User: How does a nanobody grip a site where hydrophobic patches on helices lie beside loops of mixed charge? The target is an Rrf2 family protein from Lactococcus.

Target sequence: MPLSSRFTIALHILSLLGTKDKEKMTSQLMAASIGVNPVVVRKVLGHLKTADIITVKRGQGGASIAKTPENITYFDVYRAVEVVPKAGLFNFHNNPNPACVVGKNIHAILDDDLAHAQETFESFLKTKTIAQLLDKTNQYIQD

Starting nanobody: QVQLQESGGGLVQAGGSLRLSCAASGNTKLLYLMGWYRQAPGKEREFVAAINTYGNTQYADSVKGRFTISRDNAKNTVYLQMNSLKPEDTAVYYCASIIFDYWGQGTQVTVSS

Computed backbone of the complex, before any changes:
Amino acid sequence: MPLSSRFTIALHILSLLGTKDKEKMTSQLMAASIGVNPVVVRKVLGHLKTADIITVKRGQGGASIAKTPENITYFDVYRAVEVVPKAGLFNFHNNPNPACVVGKNIHAILDDDLAHAQETFESFLKTKTIAQLLDKTNQYIQD
Amino acid sequence: QVQLQESGGGLVQAGGSLRLSCAASGNTKLLYLMGWYRQAPGKEREFVAAINTYGNTQYADSVKGRFTISRDNAKNTVYLQMNSLKPEDTAVYYCASIIFDYWGQGTQVTVSS
């Protein structure tokens, strides 16, 4: 599953936990809301638990947001659902052709631009909080 | 606020079919995830099926392949087509707006052997 899908699924899960009684929000119901297989939801929940973004009570699968939503950034969520550590947005193709002058040097040509793009992406995510997500969700519902 | 009204319940022989309807009125933003639950006498209410506004569905294992949930967003109506009914399907069936915890009054389905 692409990283971007895991990230948006995680944000969807957190919005559900912030707007509904958590005792009734099973992984199957989350999957129904999101439109994915419950196995995918359970995997993402595991990542969020490991990162201490949610807690899970024993028994009926009660999950809740572990921290004040103001203290959880989109970047925290992005890092939590990253399956390959430090992979980022851009996957450099493996084994560029060393016999080609472009292939031989493609890292030197692109690395700075890709690093800057990655940093900009991460910096933006650090400015967004789960509290802001929940506020937007509540505003949308009330109108 | 949302009001939900179920219809279409009744008595049917095992192997038969019924189609339940759930008409919703009120704030349509609260109808994103709709579903059906059922409760047999002396048992806890259990999940049957759910559908989001885009048509993505989930089913309880006990009804997969026999029940089909659908919706008509223009009419704000959700349906449950129940085929190959068994006595074990006997219950009061409730329509729900799941995320926001709105419930209908229920419709009785009785499946005779």

Advisor: It must cover those patches while accommodating the nearby charges and backbone groups. The structures and outcomes here are all computed, not measured. Numbering runs sequentially along each chain, without an antibody scheme. Each variant edits the reference, the best binder so far.

User: What does Y32K+F100Y do, in CDR1 and CDR3?

Advisor: Predicted affinity is much lower. In the reference, Y32 rests on target S33 and hydrogen-bonds to its backbone, while F100 lies against target I141. Extra polarity at these contacts may be costly, but the variant has no reliable pose to show it.

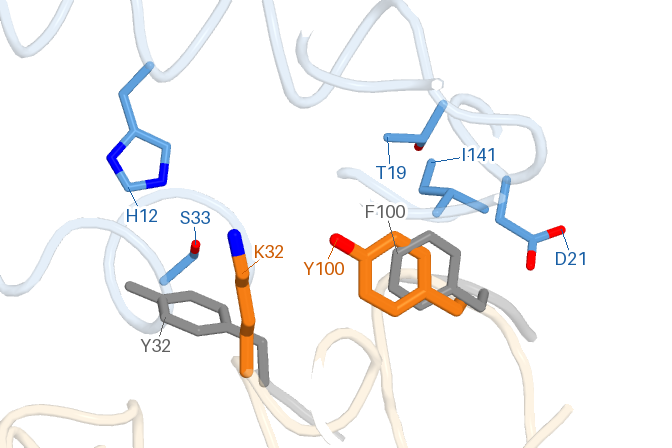
F100Y and Y32K near target D21, S33 and I141, with old side chains gray, new ones orange and target residues blue. Each close-up shows one of several predicted models, with close polar atoms joined by dashes; only those that persist from model to model count as bonds in the text.

User: And K29Y+Q58V, in CDR1 and CDR2?

Advisor: This gives far lower predicted affinity. Binder K29 lies along target Y140 and hydrogen-bonds to its backbone; binder Q58 covers target A31, A32 and P38. A rigid ring and a short, branched valine may not reproduce that flexible reach, though their placement is uncertain.

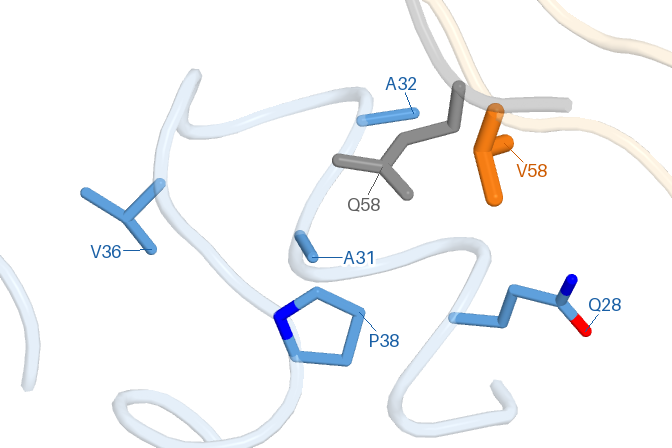
Q58V beside target A31, A32 and P38.

User: What about K29Q with the CDR2 edit N52Y?

Advisor: Again, predicted affinity is much lower, and no convincing complex forms. Glutamine removes the charge from the contact with target Y140. Tyrosine replaces a compact amide that hydrogen-bonds to the backbone of target S33, perhaps crowding it.

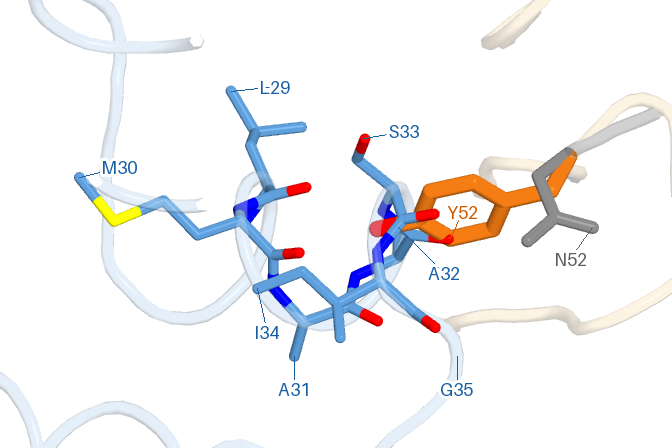
N52Y near target A32, S33 and I34, with the variant overlaid on the reference pose.

User: How does L33H+A50S fare, across CDR1 and CDR2?

Advisor: It ends up far lower in predicted affinity. Binder L33 sits against target A32 and S33, while binder A50 only grazes that alanine. Both replacements are more polar and may be costly to bury, but the model cannot place them dependably.

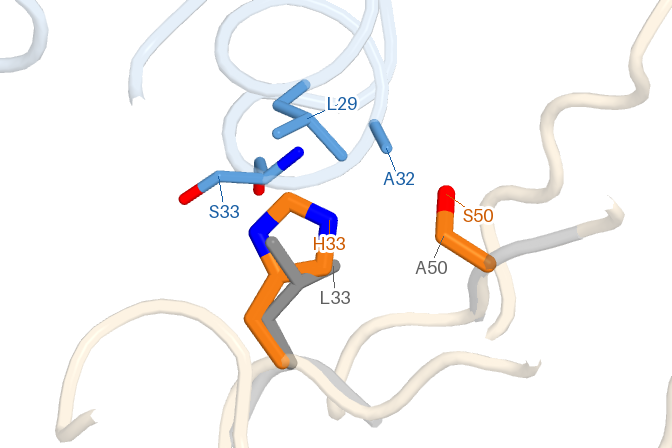
L33H and A50S by target L29, A32 and S33, overlaid on the reference pose.

User: And K29E with D101A in CDR3?

Advisor: Predicted affinity is lower. The pair reverses the charge beside target Y140 and removes the acid that forms a salt bridge with target K24. With the resulting pose uncertain, either could be responsible.

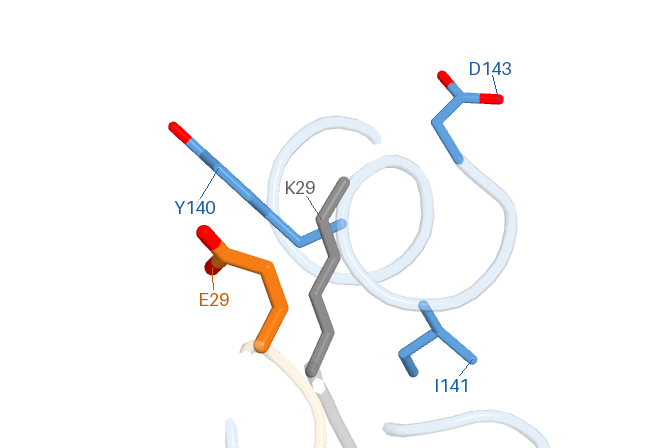
K29E near target Y140, I141 and D143.

User: What follows from N27L+Y32N, both in CDR1?

Advisor: The result is much lower predicted affinity, without a settled pose. Leucine cannot make the side-chain hydrogen bond from binder N27 to the backbone of target I141. Asparagine, meanwhile, offers less surface than the tyrosine covering target S33.

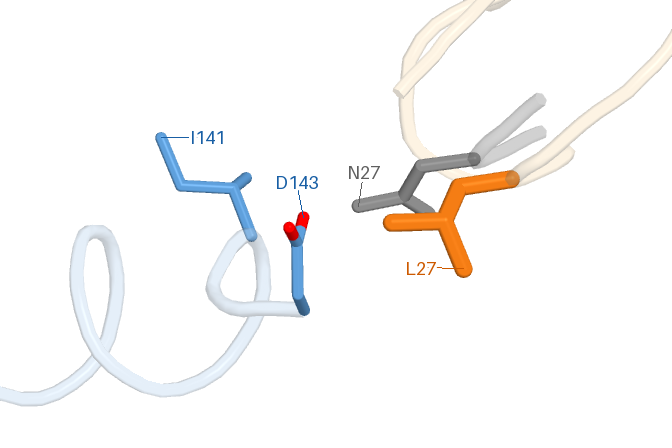
N27L beside target I141 and D143.

User: What about Y59R+I98T, in CDR2 and CDR3?

Advisor: Here predicted affinity is far lower. Binder Y59 bonds to target Q28 through its own backbone, which arginine could also do. Threonine may weaken the hydrophobic contact of binder I98 with target L29, although no trustworthy pose supports that inference.

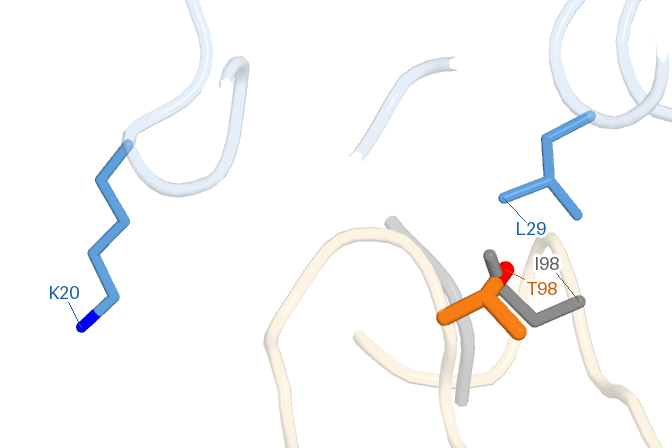
I98T near target K20 and L29.

User: And N52D+D101T?

Advisor: Much lower predicted affinity results, and the binder's position is unresolved. Aspartate lacks the amide donor that binder N52 can offer the backbone of target S33, and threonine cannot keep the salt bridge to target K24.

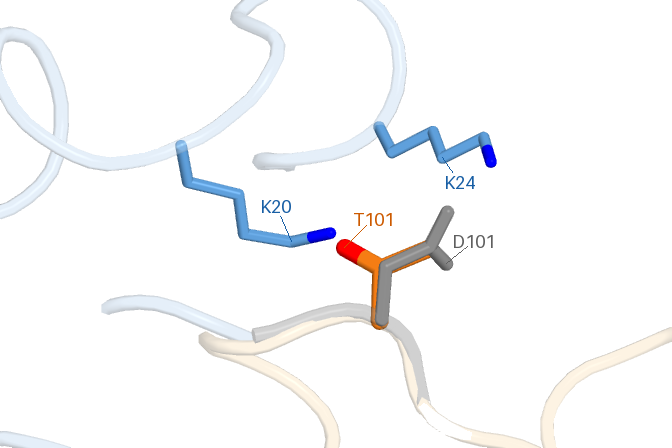
D101T near target K20 and K24, overlaid on the reference pose.

User: What does Y59S+F100R do?

Advisor: Predicted affinity is much higher, and this variant becomes the reference. Binder S59 keeps the backbone hydrogen bond to target Q28. Where phenylalanine only leaned on target I141, R100 hydrogen-bonds to that residue's backbone and forms a salt bridge with target D21. A long, cationic donor plausibly suits this spot, though the edits are not separated.

Elsewhere, binder L30 and Y102 pick up target D143, while binder K29 loosens from target Y140 and binder I99 leaves target L16. Binder D101 now sits near the like charge of target E23.

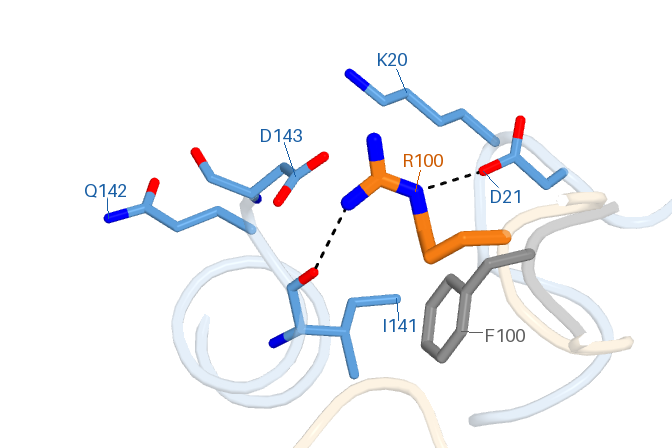
F100R among target K20, D21, I141 and D143.

User: From there, how does Y32F+L33T fare?

Advisor: Its predicted affinity is far lower, with no credible pose. Phenylalanine lacks the hydroxyl that bonds to the backbone of target S33, and threonine offers less hydrophobic cover for target A32 and S33. Their separate costs are unknown.

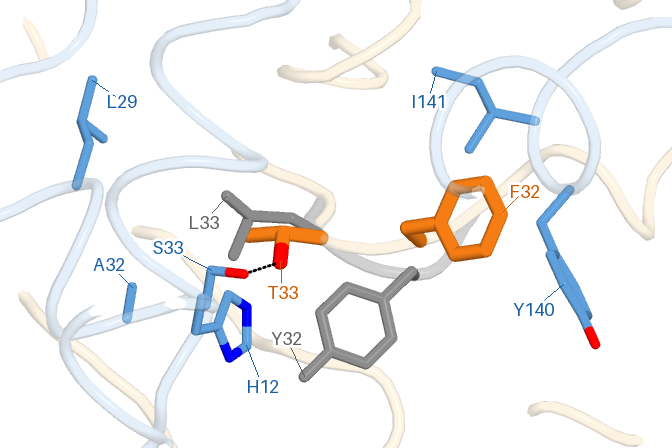
L33T and Y32F near target A32, S33 and Y140.

User: And K29R+D101S?

Advisor: Predicted affinity is higher, so both edits carry forward. Lysine is only brushing target Y140 in the reference, whereas R29 lies against it and hydrogen-bonds to its backbone. Binder S101 contacts target K22 and E23, replacing likely repulsion from E23 with a hydrogen bond. Binder I98 and framework W103 also gain hydrogen bonds to that glutamate.

The earlier variants that remove this acid start from a reference where it pairs with target K24, so its value may depend on its neighbours.

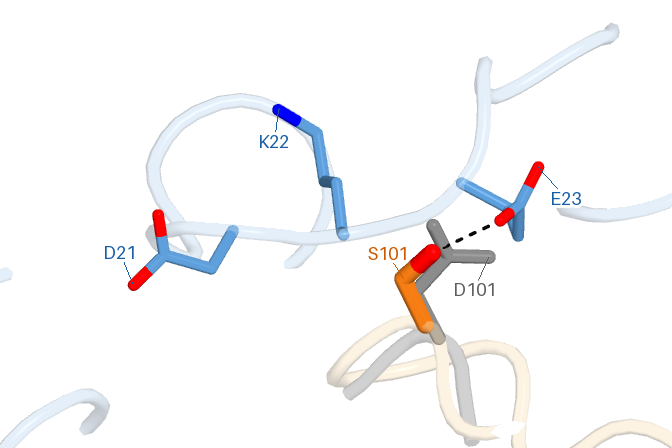
D101S beside target D21, K22 and E23.

User: What about Y32L+I99L+R100K?

Advisor: These bring higher predicted affinity, making a new reference. Binder L32 gives up tyrosine's contacts with target S33 and settles against target Y140. Binder L99 only skims its surroundings, where isoleucine had come to rest on target I141. Binder K100 now lies on I141 and bonds to the backbone of target K20, losing arginine's salt bridge and hydrogen bond. Binder I98 also eases away from target E23.

Better hydrophobic fit may contribute, but these mixed changes do not clearly explain the gain.

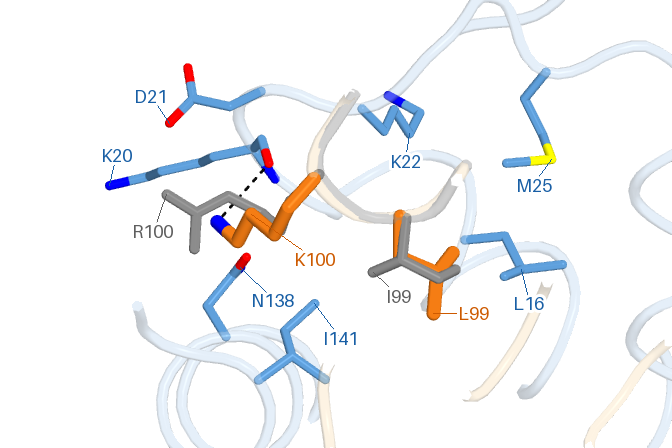
R100K and I99L near target L16, K20, D21 and I141.

User: How does N52Y+N56S do, within CDR2?

Advisor: Predicted affinity is much lower, leaving no dependable pose. In the reference, N52 nestles against target A32 and S33 and bonds to the backbone of both, while N56 covers target G35. Tyrosine may be too bulky there, and serine too short.

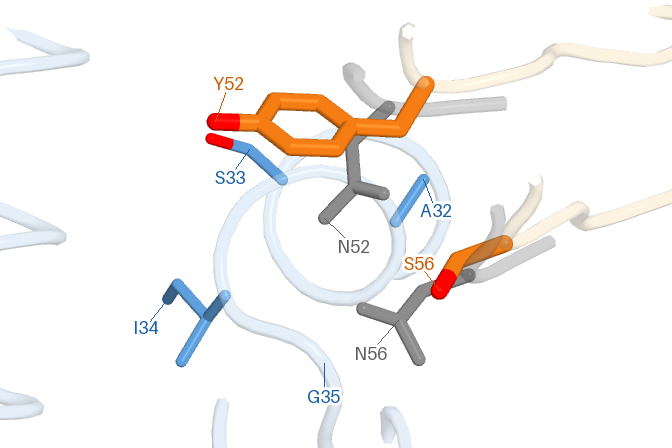
N52Y and N56S along target A32, S33 and G35.

User: And R29W+Q58A+I98H?

Advisor: The trio yields far lower predicted affinity and an uncertain complex. Tryptophan removes the cation at target Y140, alanine shortens the cover over target A31, A32 and P38, and histidine puts a polar ring where isoleucine meets target L29. Any could contribute.

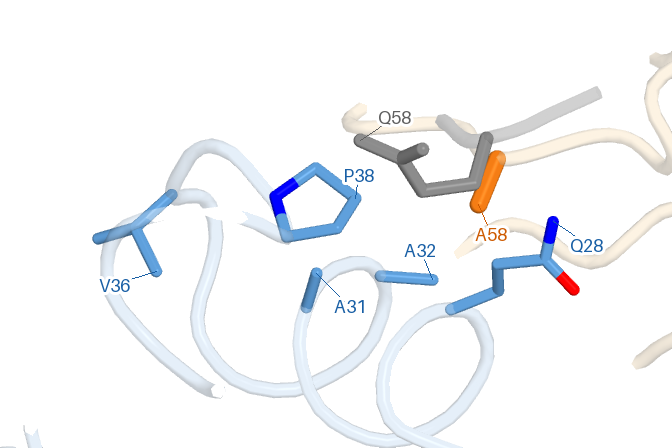
Q58A facing target A31, A32 and P38.

User: What about R29D+Q58Y?

Advisor: Predicted affinity is again far lower, with no well-defined pose. Aspartate lacks arginine's reach and donors for the backbone of target Y140. Tyrosine may fit poorly where glutamine spans target A31, A32 and P38.

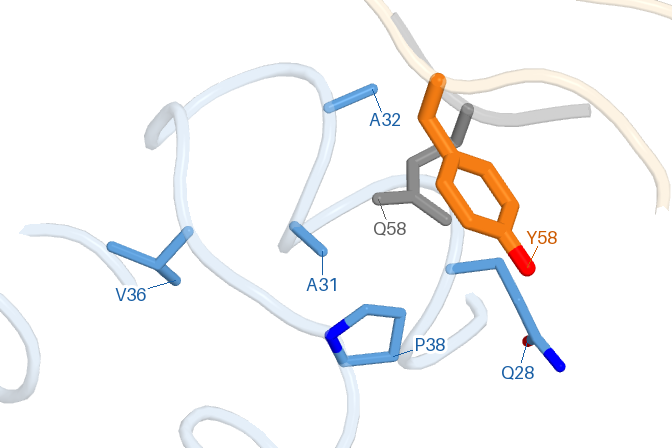
Q58Y beside target A31, A32 and P38.

User: Which design is best overall, and what does this target want?

Advisor: The best carries K29R+Y32L+Y59S+I99L+F100K+D101S, with much higher predicted affinity than the start and a confidently modelled interface.

Final sequence: QVQLQESGGGLVQAGGSLRLSCAASGNTRLLLLMGWYRQAPGKEREFVAAINTYGNTQSADSVKGRFTISRDNAKNTVYLQMNSLKPEDTAVYYCASILKSYWGQGTQVTVSS

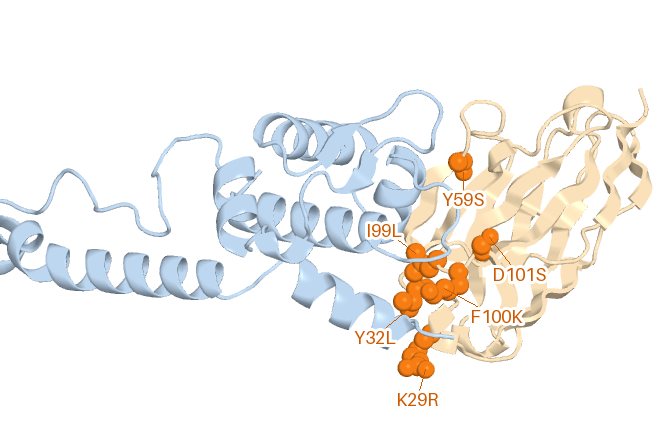
The final complex, with the target pale blue, the binder pale orange and side chains that differ from the start as orange spheres.

The predictions favor long, cationic side chains at binder positions 29 and 100, able to lie against target Y140 and I141 while reaching backbone groups. They favor leucine at binder 32, also against Y140, and a small, neutral hydroxyl at binder 101, joining W103 and the I98 backbone around target E23. Binder L30 and Y102 hold target D143.

Along the helix bearing target Q28 to S33, they favor keeping binder F47, L33 and I98 as hydrophobic cover and N52 and Q58 as close-fitting amides. Serine suffices at binder 59, which bonds through its backbone.

Every variant with an uncharged or acidic residue at binder 29, a polar one at 33 or 98, or a replacement at 52 or 58 has lower predicted affinity. Since edits always come in groups, these warnings are inferences, but the predictions favor avoiding such changes, along with an acid facing target E23.